# Reshaping a minibinder against a Moraxella cytoskeletal protein

The target is a polymer-forming cytoskeletal protein from Moraxella, or possibly one domain of it, and the binder is a helical miniprotein of 69 residues.

Target sequence: MKALFKTLAMGSVVAMALVGTAHAGDVTCSSTLGKQRIDGDVVVRGTCTLNGTTVDGNVKVYQGGKLIIKNATIDGDVQADKASSVSVTGGAVNGNIQVKQSSSVRINGVRVDGDIQLFDNRGSVRAERNTVDGNLQCKGNTKQVTGQANRVNGNKEDQCKAL

Starting binder: MITMAEIMDLRSRDGRRNPRLNALYNAMWDLVEEGDRAGGREAEELDREIERLLREYRRELEEYRRRRQ

Co-folded model of the target and the binder:
Amino acid sequence: MKALFKTLAMGSVVAMALVGTAHAGDVTCSSTLGKQRIDGDVVVRGTCTLNGTTVDGNVKVYQGGKLIIKNATIDGDVQADKASSVSVTGGAVNGNIQVKQSSSVRINGVRVDGDIQLFDNRGSVRAERNTVDGNLQCKGNTKQVTGQANRVNGNKEDQCKAL
Amino acid sequence: MITMAEIMDLRSRDGRRNPRLNALYNAMWDLVEEGDRAGGREAEELDREIERLLREYRRELEEYRRRRQ
Repeated sequence: MKALFKTLAMGSVVAMALVGTAHAGDVTCSSTLGKQRIDGDVVVRGTCTLNGTTVDGNVKVYQGGKLIIKNATIDGDVQADKASSVSVTGGAVNGNIQVKQSSSVRINGVRVDGDIQLFDNRGSVRAERNTVDGNLQCKGNTKQVTGQANRVNGNKEDQCKAL
Repeated sequence: MITMAEIMDLRSRDGRRNPRLNALYNAMWDLVEEGDRAGGREAEELDREIERLLREYRRELEEYRRRRQ
């Protein structure tokens, strides 16, 4: 009669940190995502950095979120409502950049196939050295919108007429 | 009242890739922006139009996804 007891080594429970990986559907980002491809949307409610990241969907910043994009490729829109800050530097956005009722906004050196729309923001708003196939629209922002050297195929409108 | 956050929740890859859904989304975005600057009766009229577009959007999205199964 065999009596063999399976002895299992005591394993530590390894908490896997949520790292933004390829996923069909929304990916919540609260850290730094490097060079990788996200097959879906990126949702931001905390602090998110996209560094060289490719996003096949949209980047959505909800109330209180802080978004930092560096040299990323976004196939969809970059959208923010009531964000604490939005910074996009370099790279490309094939959709629109839409930032509304947020605090600070900085859009620098980005190729945008759609529109840039910066509406009702309360902090500093800057757009400079961008290439925009659509319109650059800046309305209702509390502070004067700053920046220069934007190349816009459509119109530079309202507060952004001279940028 | 329909909020910008609610409109953003709708945005999906399917919604971006389907031309009709994309057009409906952009229209709703613009109307919410206009409604936030408007007051009184005008804001209420814009909100009713947004609700109409939202119903059309949801119907079209369900049909689009069904066709892709």

The site spans several of the target's strands and their neighboring loops. It is largely polar, with acids such as D39, D75, D77 and D81, the amides Q79 and Q98, and the lysines K60 and K100. The rings of Y62 and F119 offer some nonpolar surface.

All structures and binding outcomes here come from computation, and none has been measured in a lab. Each candidate makes one replacement in the best design so far, called the template, and is compared with it.

## 1. M to Y at position 8

M8, in the binder's first helix, lies against the target's K60, Y62, Q79, A80 and D81, and makes a backbone hydrogen bond with K60. With Y in its place, predicted affinity drops sharply.

The candidate has no reliable bound pose. Methionine can bend to fit among its neighbors, and a broad, rigid ring probably cannot use the same space. The template stays as it is.

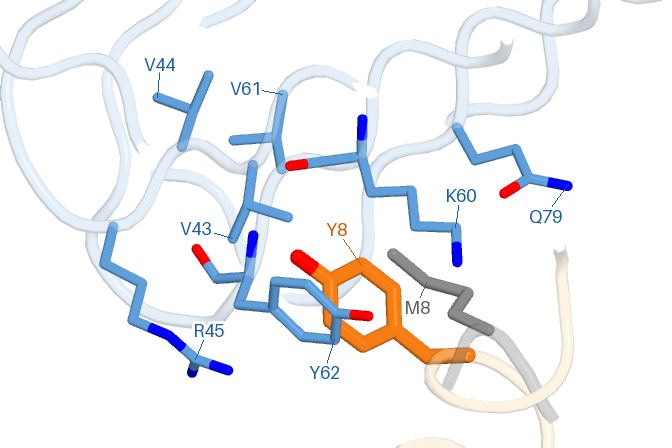
M to Y at position 8, overlaid on the template's pose near the target's K60, Y62 and Q79, with the old side chain gray, the new one orange and target residues blue. Here and below, any dashes link polar atoms that lie close in one sampled model; the text counts only contacts that most of the models share.

## 2. Y to L at position 25

The binder's Y25 reaches from the third helix to hydrogen bond with the target's Q79. Once L is swapped in, binding is expected to be greatly reduced.

No convincing complex emerges. Leucine is shorter and has no hydroxyl, so the likely cost is a well-placed polar contact, along with the ring that positions it.

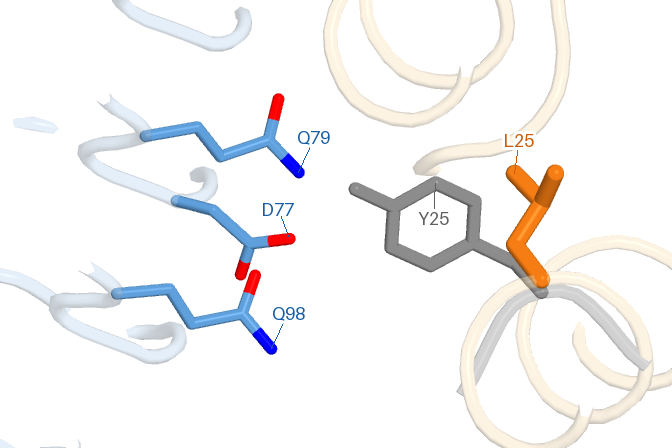
Y to L at position 25, overlaid on the template's pose beside the target's D77, Q79 and Q98.

## 3. D to W at position 36

Farther along the third helix, D36 rests against the target's K100 and forms a salt bridge with it. With W here, the binder is predicted to bind about as well as before.

W36 leans on the target's Q101 instead. Either the new packing offsets the lost bridge or that bridge contributes little. With nothing gained, the template keeps D36.

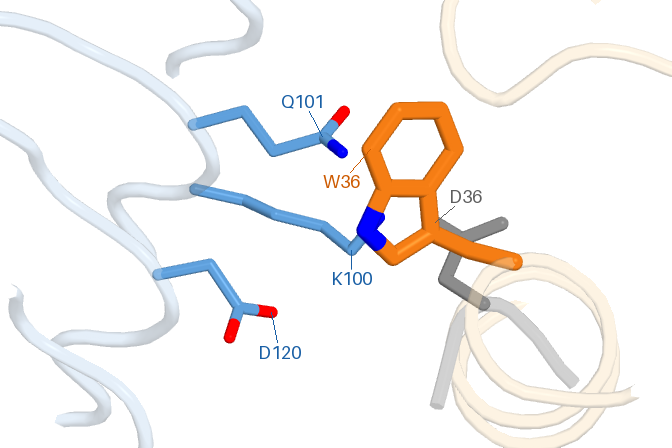
D to W at position 36, with the target's K100, Q101 and D120.

## 4. Y to R at position 25

This candidate puts a long, positive side chain where Y25 hydrogen bonds to the target's Q79. Relative to the template, the computed outcome is a loss.

The binding pose is uncertain, though the setback is smaller than with leucine. Arginine can donate hydrogen bonds, but its flexible chain may be a poor substitute for a ring that holds its polar group in place. Y25 stays.

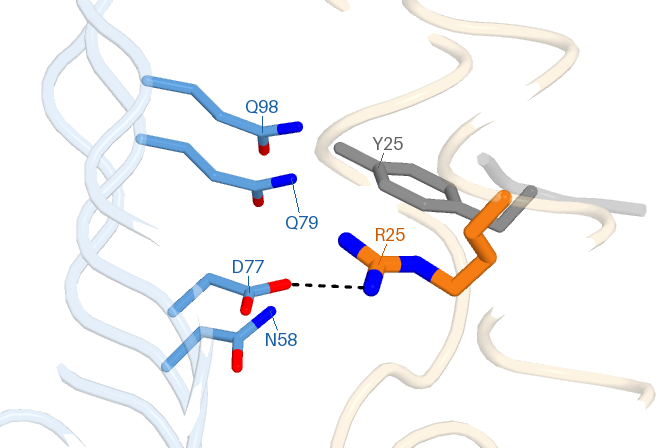
Y to R at position 25, with the target's N58, D77, Q79 and Q98.

## 5. R to L at position 11

R11 sits in the loop after the binder's first helix. It forms a salt bridge with the target's D77, lies against Q79 and makes a backbone hydrogen bond with K60. Under the change to L, predicted affinity goes down.

The modelled complex is too uncertain to show new contacts. Leucine's side chain cannot hydrogen bond, which presumably suits it poorly to a spot beside an acid and an amide.

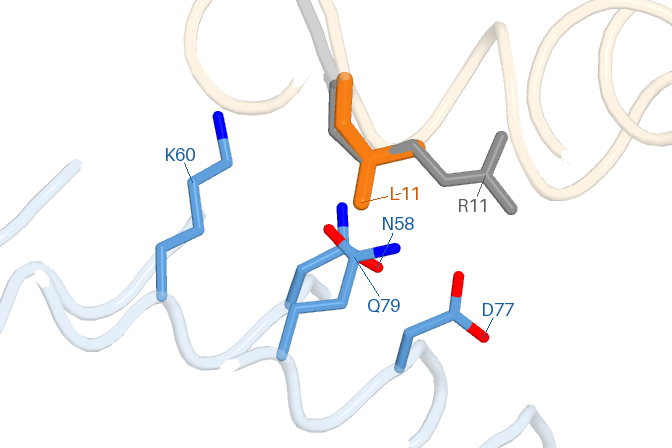
R to L at position 11, with the target's K60, D77 and Q79.

## 6. W to N at position 29

W29, in the binder's third helix, lays its ring against the target's Q98. With N substituted, modelled binding is reduced.

This candidate also lacks a dependable pose. A small amide covers far less surface than tryptophan, which suggests that broad contact matters here even though the partner is polar. The template retains W29.

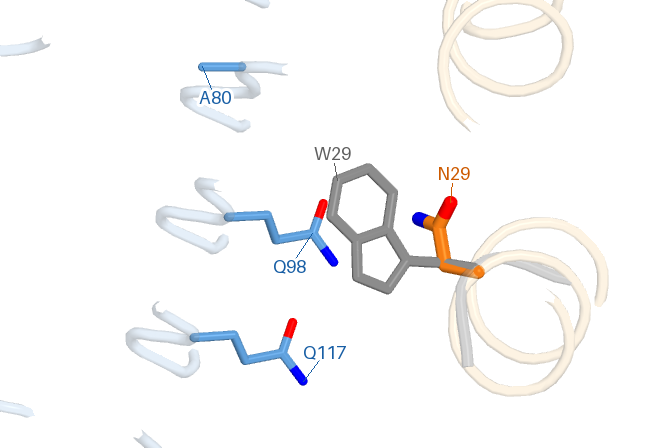
W to N at position 29, overlaid on the template's pose near the target's A80, Q98 and Q117.

## 7. A to G at position 5

A5, in the binder's first helix, only grazes the target's Y62 and D81. With G in place, the binder is expected to hold the target about equally well.

G5 brushes the same residues. The alanine methyl seems to add little in this template, and glycine's tendency to loosen helices carries no evident cost. The replacement is not carried forward.

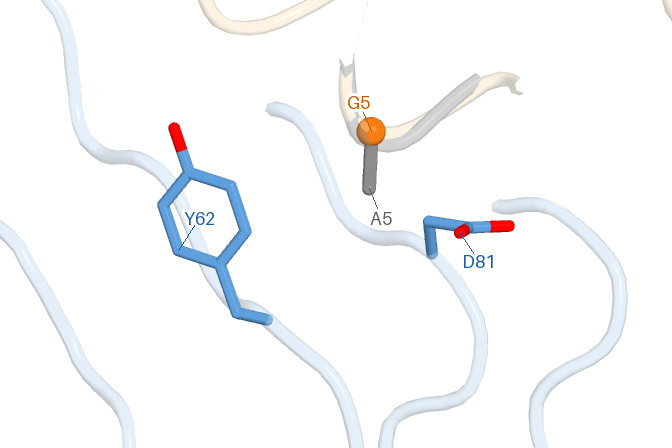
A to G at position 5, with the target's Y62 and D81.

## 8. R to Y at position 11

Here an aromatic ring replaces the loop arginine that pairs with the target's D77 and touches Q79 and K60. The predicted result against the template is a large loss.

No trustworthy pose is found. Tyrosine does have a hydroxyl, but it sits at the far end of a bulky ring that may not fit between the loop and the target's strands.

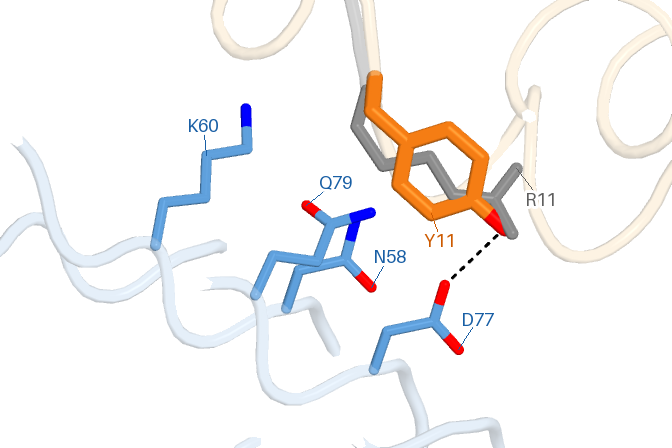
Y replacing R at position 11, with the target's N58, K60, D77 and Q79.

## 9. D to N at position 36

Turning D36 into N keeps its shape but removes the charge behind its salt bridge with the target's K100. Computed affinity holds roughly steady.

N36 makes only glancing contact with the target's K100 and Q101. Since little replaces the bridge this time, it looks dispensable, perhaps because water competes for both charges. The template is unchanged.

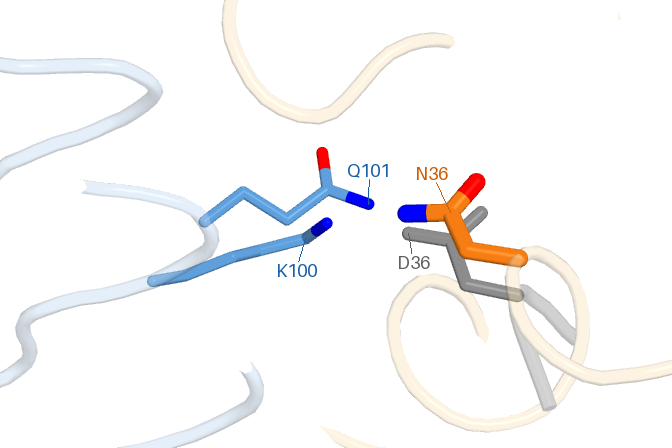
D to N at position 36, with the target's K100 and Q101.

## 10. R to F at position 11

Phenylalanine brings a wholly nonpolar ring to the place where R11 meets the target's D77, Q79 and K60. With this replacement applied, binding is predicted to be much weaker.

The pose is again unresolved. Both aromatics fare worse than leucine, so rigid bulk seems to add a penalty beyond the loss of a polar partner for the target's D77.

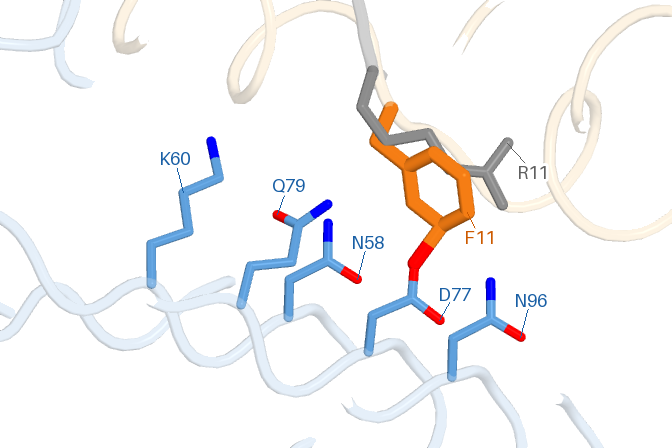
R to F at position 11, with the target's K60, D77, Q79 and N96.

## 11. R to K at position 11

Lysine preserves the positive charge with which R11 engages the target's D77, next to Q79 and K60. With K in place, the binder is expected to bind far less well.

Even this conservative swap leaves no credible pose, so charge alone appears insufficient. Arginine's flat, branched tip offers a hydrogen bonding geometry that lysine's amine may be unable to copy. R11 remains in the template.

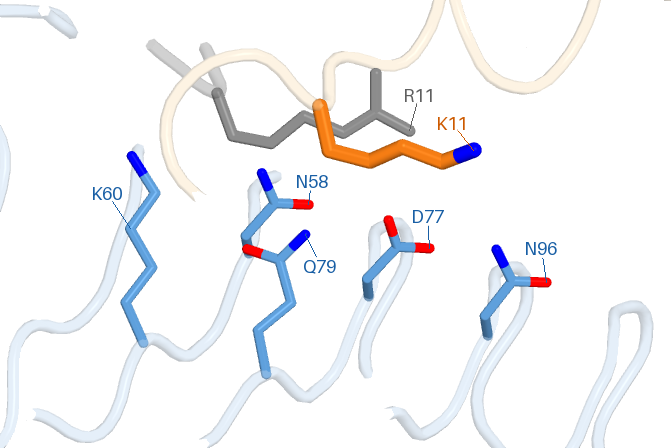
R to K at position 11, with the target's N58, K60, D77 and Q79.

## 12. D to S at position 36

A small, neutral serine takes over from the aspartate that bridges to the target's K100. Set against the template, the predicted outcome is a wash.

S36 hydrogen bonds to that same lysine. W, N and S all roughly match D, so this position appears to care little about size or charge. The template keeps D36.

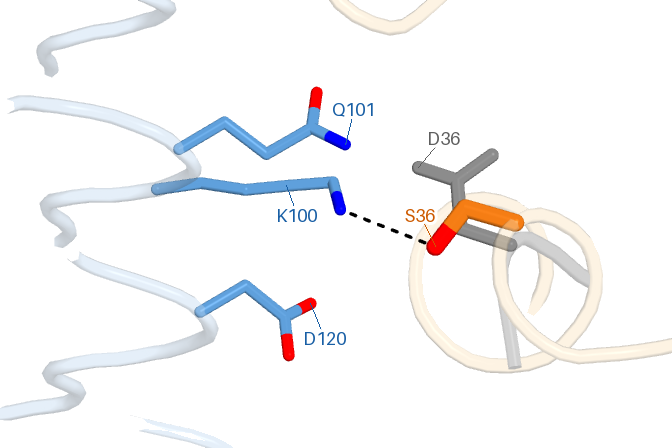
D to S at position 36, with the target's K100, Q101 and D120.

## 13. R to N at position 11

This replacement shortens and neutralizes R11, which salt bridges to the target's D77, rests on Q79 and has a backbone hydrogen bond with K60. Under it, predicted affinity rises sharply.

N11 keeps the K60 bond and the packing on Q79, and its side chain hydrogen bonds to both D77 and Q79. Elsewhere, the binder's R17 gains a salt bridge with the target's D75.

A compact amide can both donate and accept hydrogen bonds, and it probably lets the loop sit snugly on the strands. That would explain why it outdoes the long, greasy and aromatic alternatives. This candidate becomes the template.

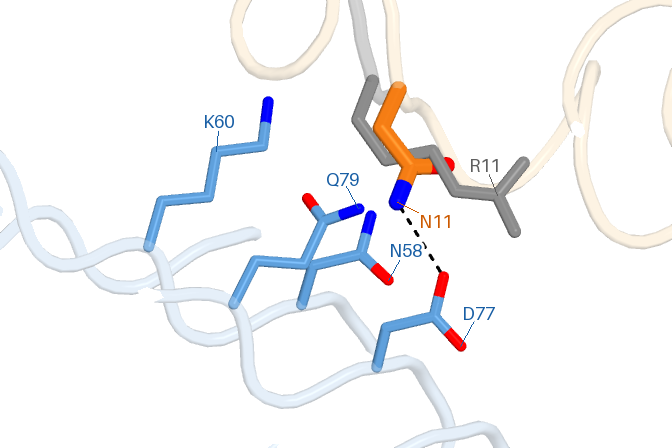
R to N at position 11, with the target's K60, D77 and Q79.

## 14. E to D at position 33

In the new template, E33 of the third helix packs against the target's K100 and F119 and salt bridges to K100, with the like-charged D120 nearby. With D substituted, modelled binding is enhanced.

D33 keeps all of these relationships. Meanwhile the binder's W29 loses a hydrogen bond to the target's Q117, and the binder's R37 ends up near the like-charged K100. These shifts do not explain the gain, though a shorter acid may give up less freedom on binding. D33 joins N11 in the template.

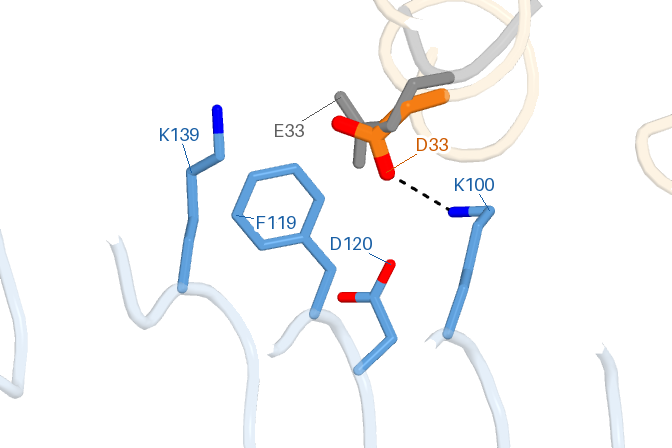
E to D at position 33, with the target's K100, F119, D120 and K139.

## 15. R to P at position 13

R13, in the binder's second helix, forms a salt bridge with the target's D39. With P here, the binder is predicted to bind much more weakly.

No clear pose survives. Proline removes the charge and also restricts the backbone close to N11, and this candidate cannot separate the two effects. The template keeps R13.

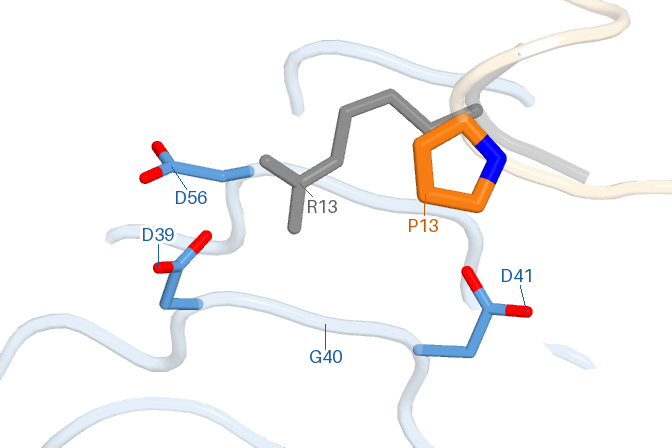
R to P at position 13, overlaid on the template's pose near the target's D39, D41 and D56.

## 16. L to I at position 54

L54 lies in the binder's fourth helix and has no lasting contact with the target. For the change to I, the computed outcome is a loss.

I54 also stays clear of the target, while the binder's R13 gains packing against the target's D39, D56 and G57. The contacts leave the drop unexplained. Isoleucine branches close to the backbone and may disturb the helix or its packing within the binder. L54 stays.

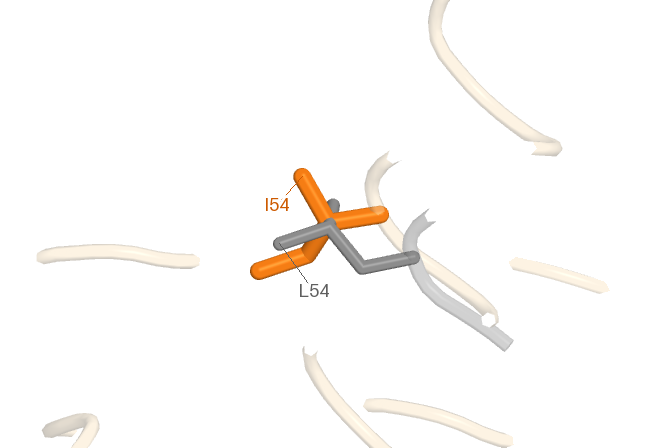
L to I at position 54, with no target residue close enough to draw.

## 17. R to A at position 13

Alanine, which suits helices well, removes the side chain that links R13 to the target's D39. Predicted affinity falls steeply.

A13 only skims the target's D41 and N58. The binder's R16 loses a hydrogen bond to the backbone of the target's D75, and R17 loses its bridge to that residue. At the target's K100, the binder's W29 gains packing while D33 loses it.

Together with the proline result, this suggests that the arginine itself matters, perhaps by anchoring the second helix along the target's acidic patch. R13 is retained.

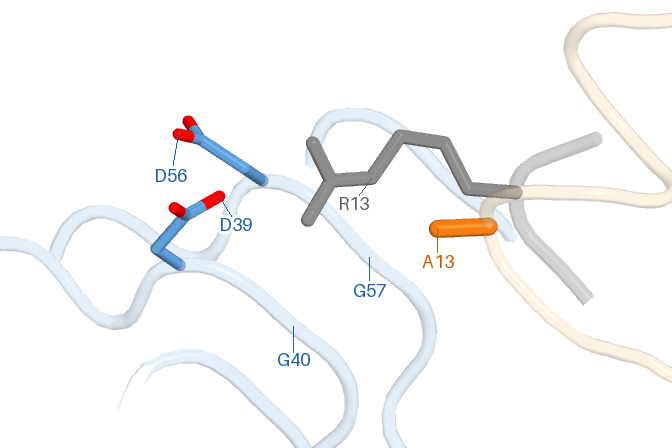
R to A at position 13, with the target's D39, G40, D56 and G57.

## 18. G to R at position 35

G35 sits in the binder's third helix without any steady contact with the target. With R applied, binding is expected to be stronger.

R35 makes no steady contact either, and the binder's R17 loses its bridge to the target's D75, so the interface offers no explanation. Arginine favors a helix much more than glycine does and may steady the one carrying Y25, W29 and D33. The template now holds N11, D33 and R35.

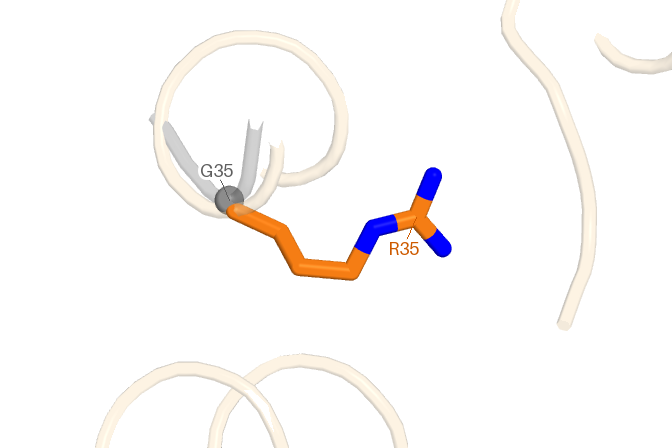
G to R at position 35, with no target residue within drawing range.

## 19. A to S at position 5

In the current template, the binder's A5 packs against the target's Y62. With S in place, the binder is predicted to bind far worse.

S5 keeps that packing and adds a hydrogen bond to the target's D81. The binder's W29, however, trades its packing on the target's Q117 and F119 for a hydrogen bond to Q117.

The extra hydroxyl may nudge the binder enough to lift that ring. This would fit the tolerance for the smaller glycine, although that was seen in an earlier template. A5 stays.

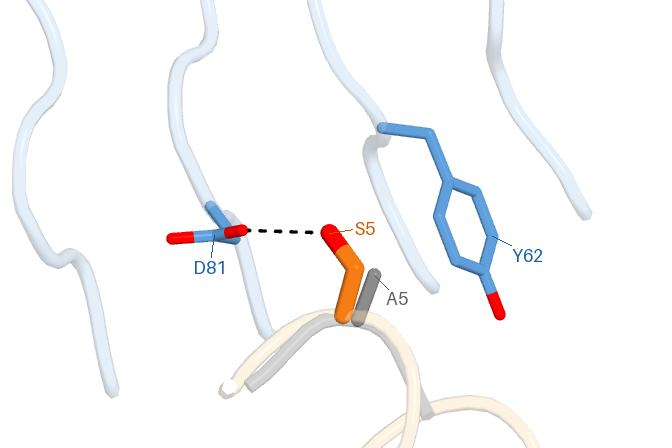
A to S at position 5, with the target's Y62 and D81.

## The resulting design

The best design is candidate 18, which carries R to N at position 11, E to D at position 33 and G to R at position 35. It is predicted to bind far better than the starting design, and its interface is modelled with confidence.

Final binder: MITMAEIMDLNSRDGRRNPRLNALYNAMWDLVDERDRAGGREAEELDREIERLLREYRRELEEYRRRRQ

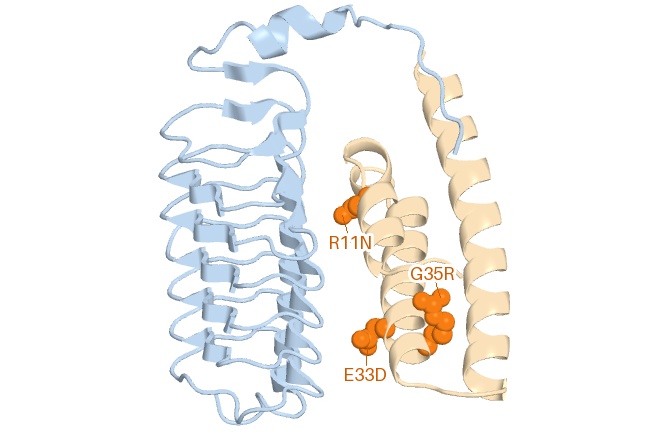
The whole final complex, with the target pale blue, the binder pale orange and the side chains that differ from the start as orange spheres.

## What this target wants

The predictions favor a close fit to the polar strands around the target's K60, D77 and Q79. On the binder, that means a flexible methionine at position 8, a compact asparagine at 11 and a tyrosine at 25, all meeting Q79. They also favor arginine at 13 for the target's D39, a broad tryptophan at 29 over Q98, Q117 and F119, and a short acid at 33 beside K100.

The binder's M4, D9, R16 and R37 also make modelled contacts, but their importance is untested. Position 36 tolerates varied side chains, and position 5 appears to prefer a small one without a hydroxyl. Away from the interface, the predictions favor arginine over glycine at 35 and leucine over isoleucine at 54.

The replacements to avoid, on these predictions, are tyrosine at 8, aromatics, leucine or lysine at 11, and those that remove the arginine at 13 or the rings at 25 and 29. An added hydrogen bond or a preserved charge does not guarantee better predicted binding, so each is best judged by how the whole binder sits on the target.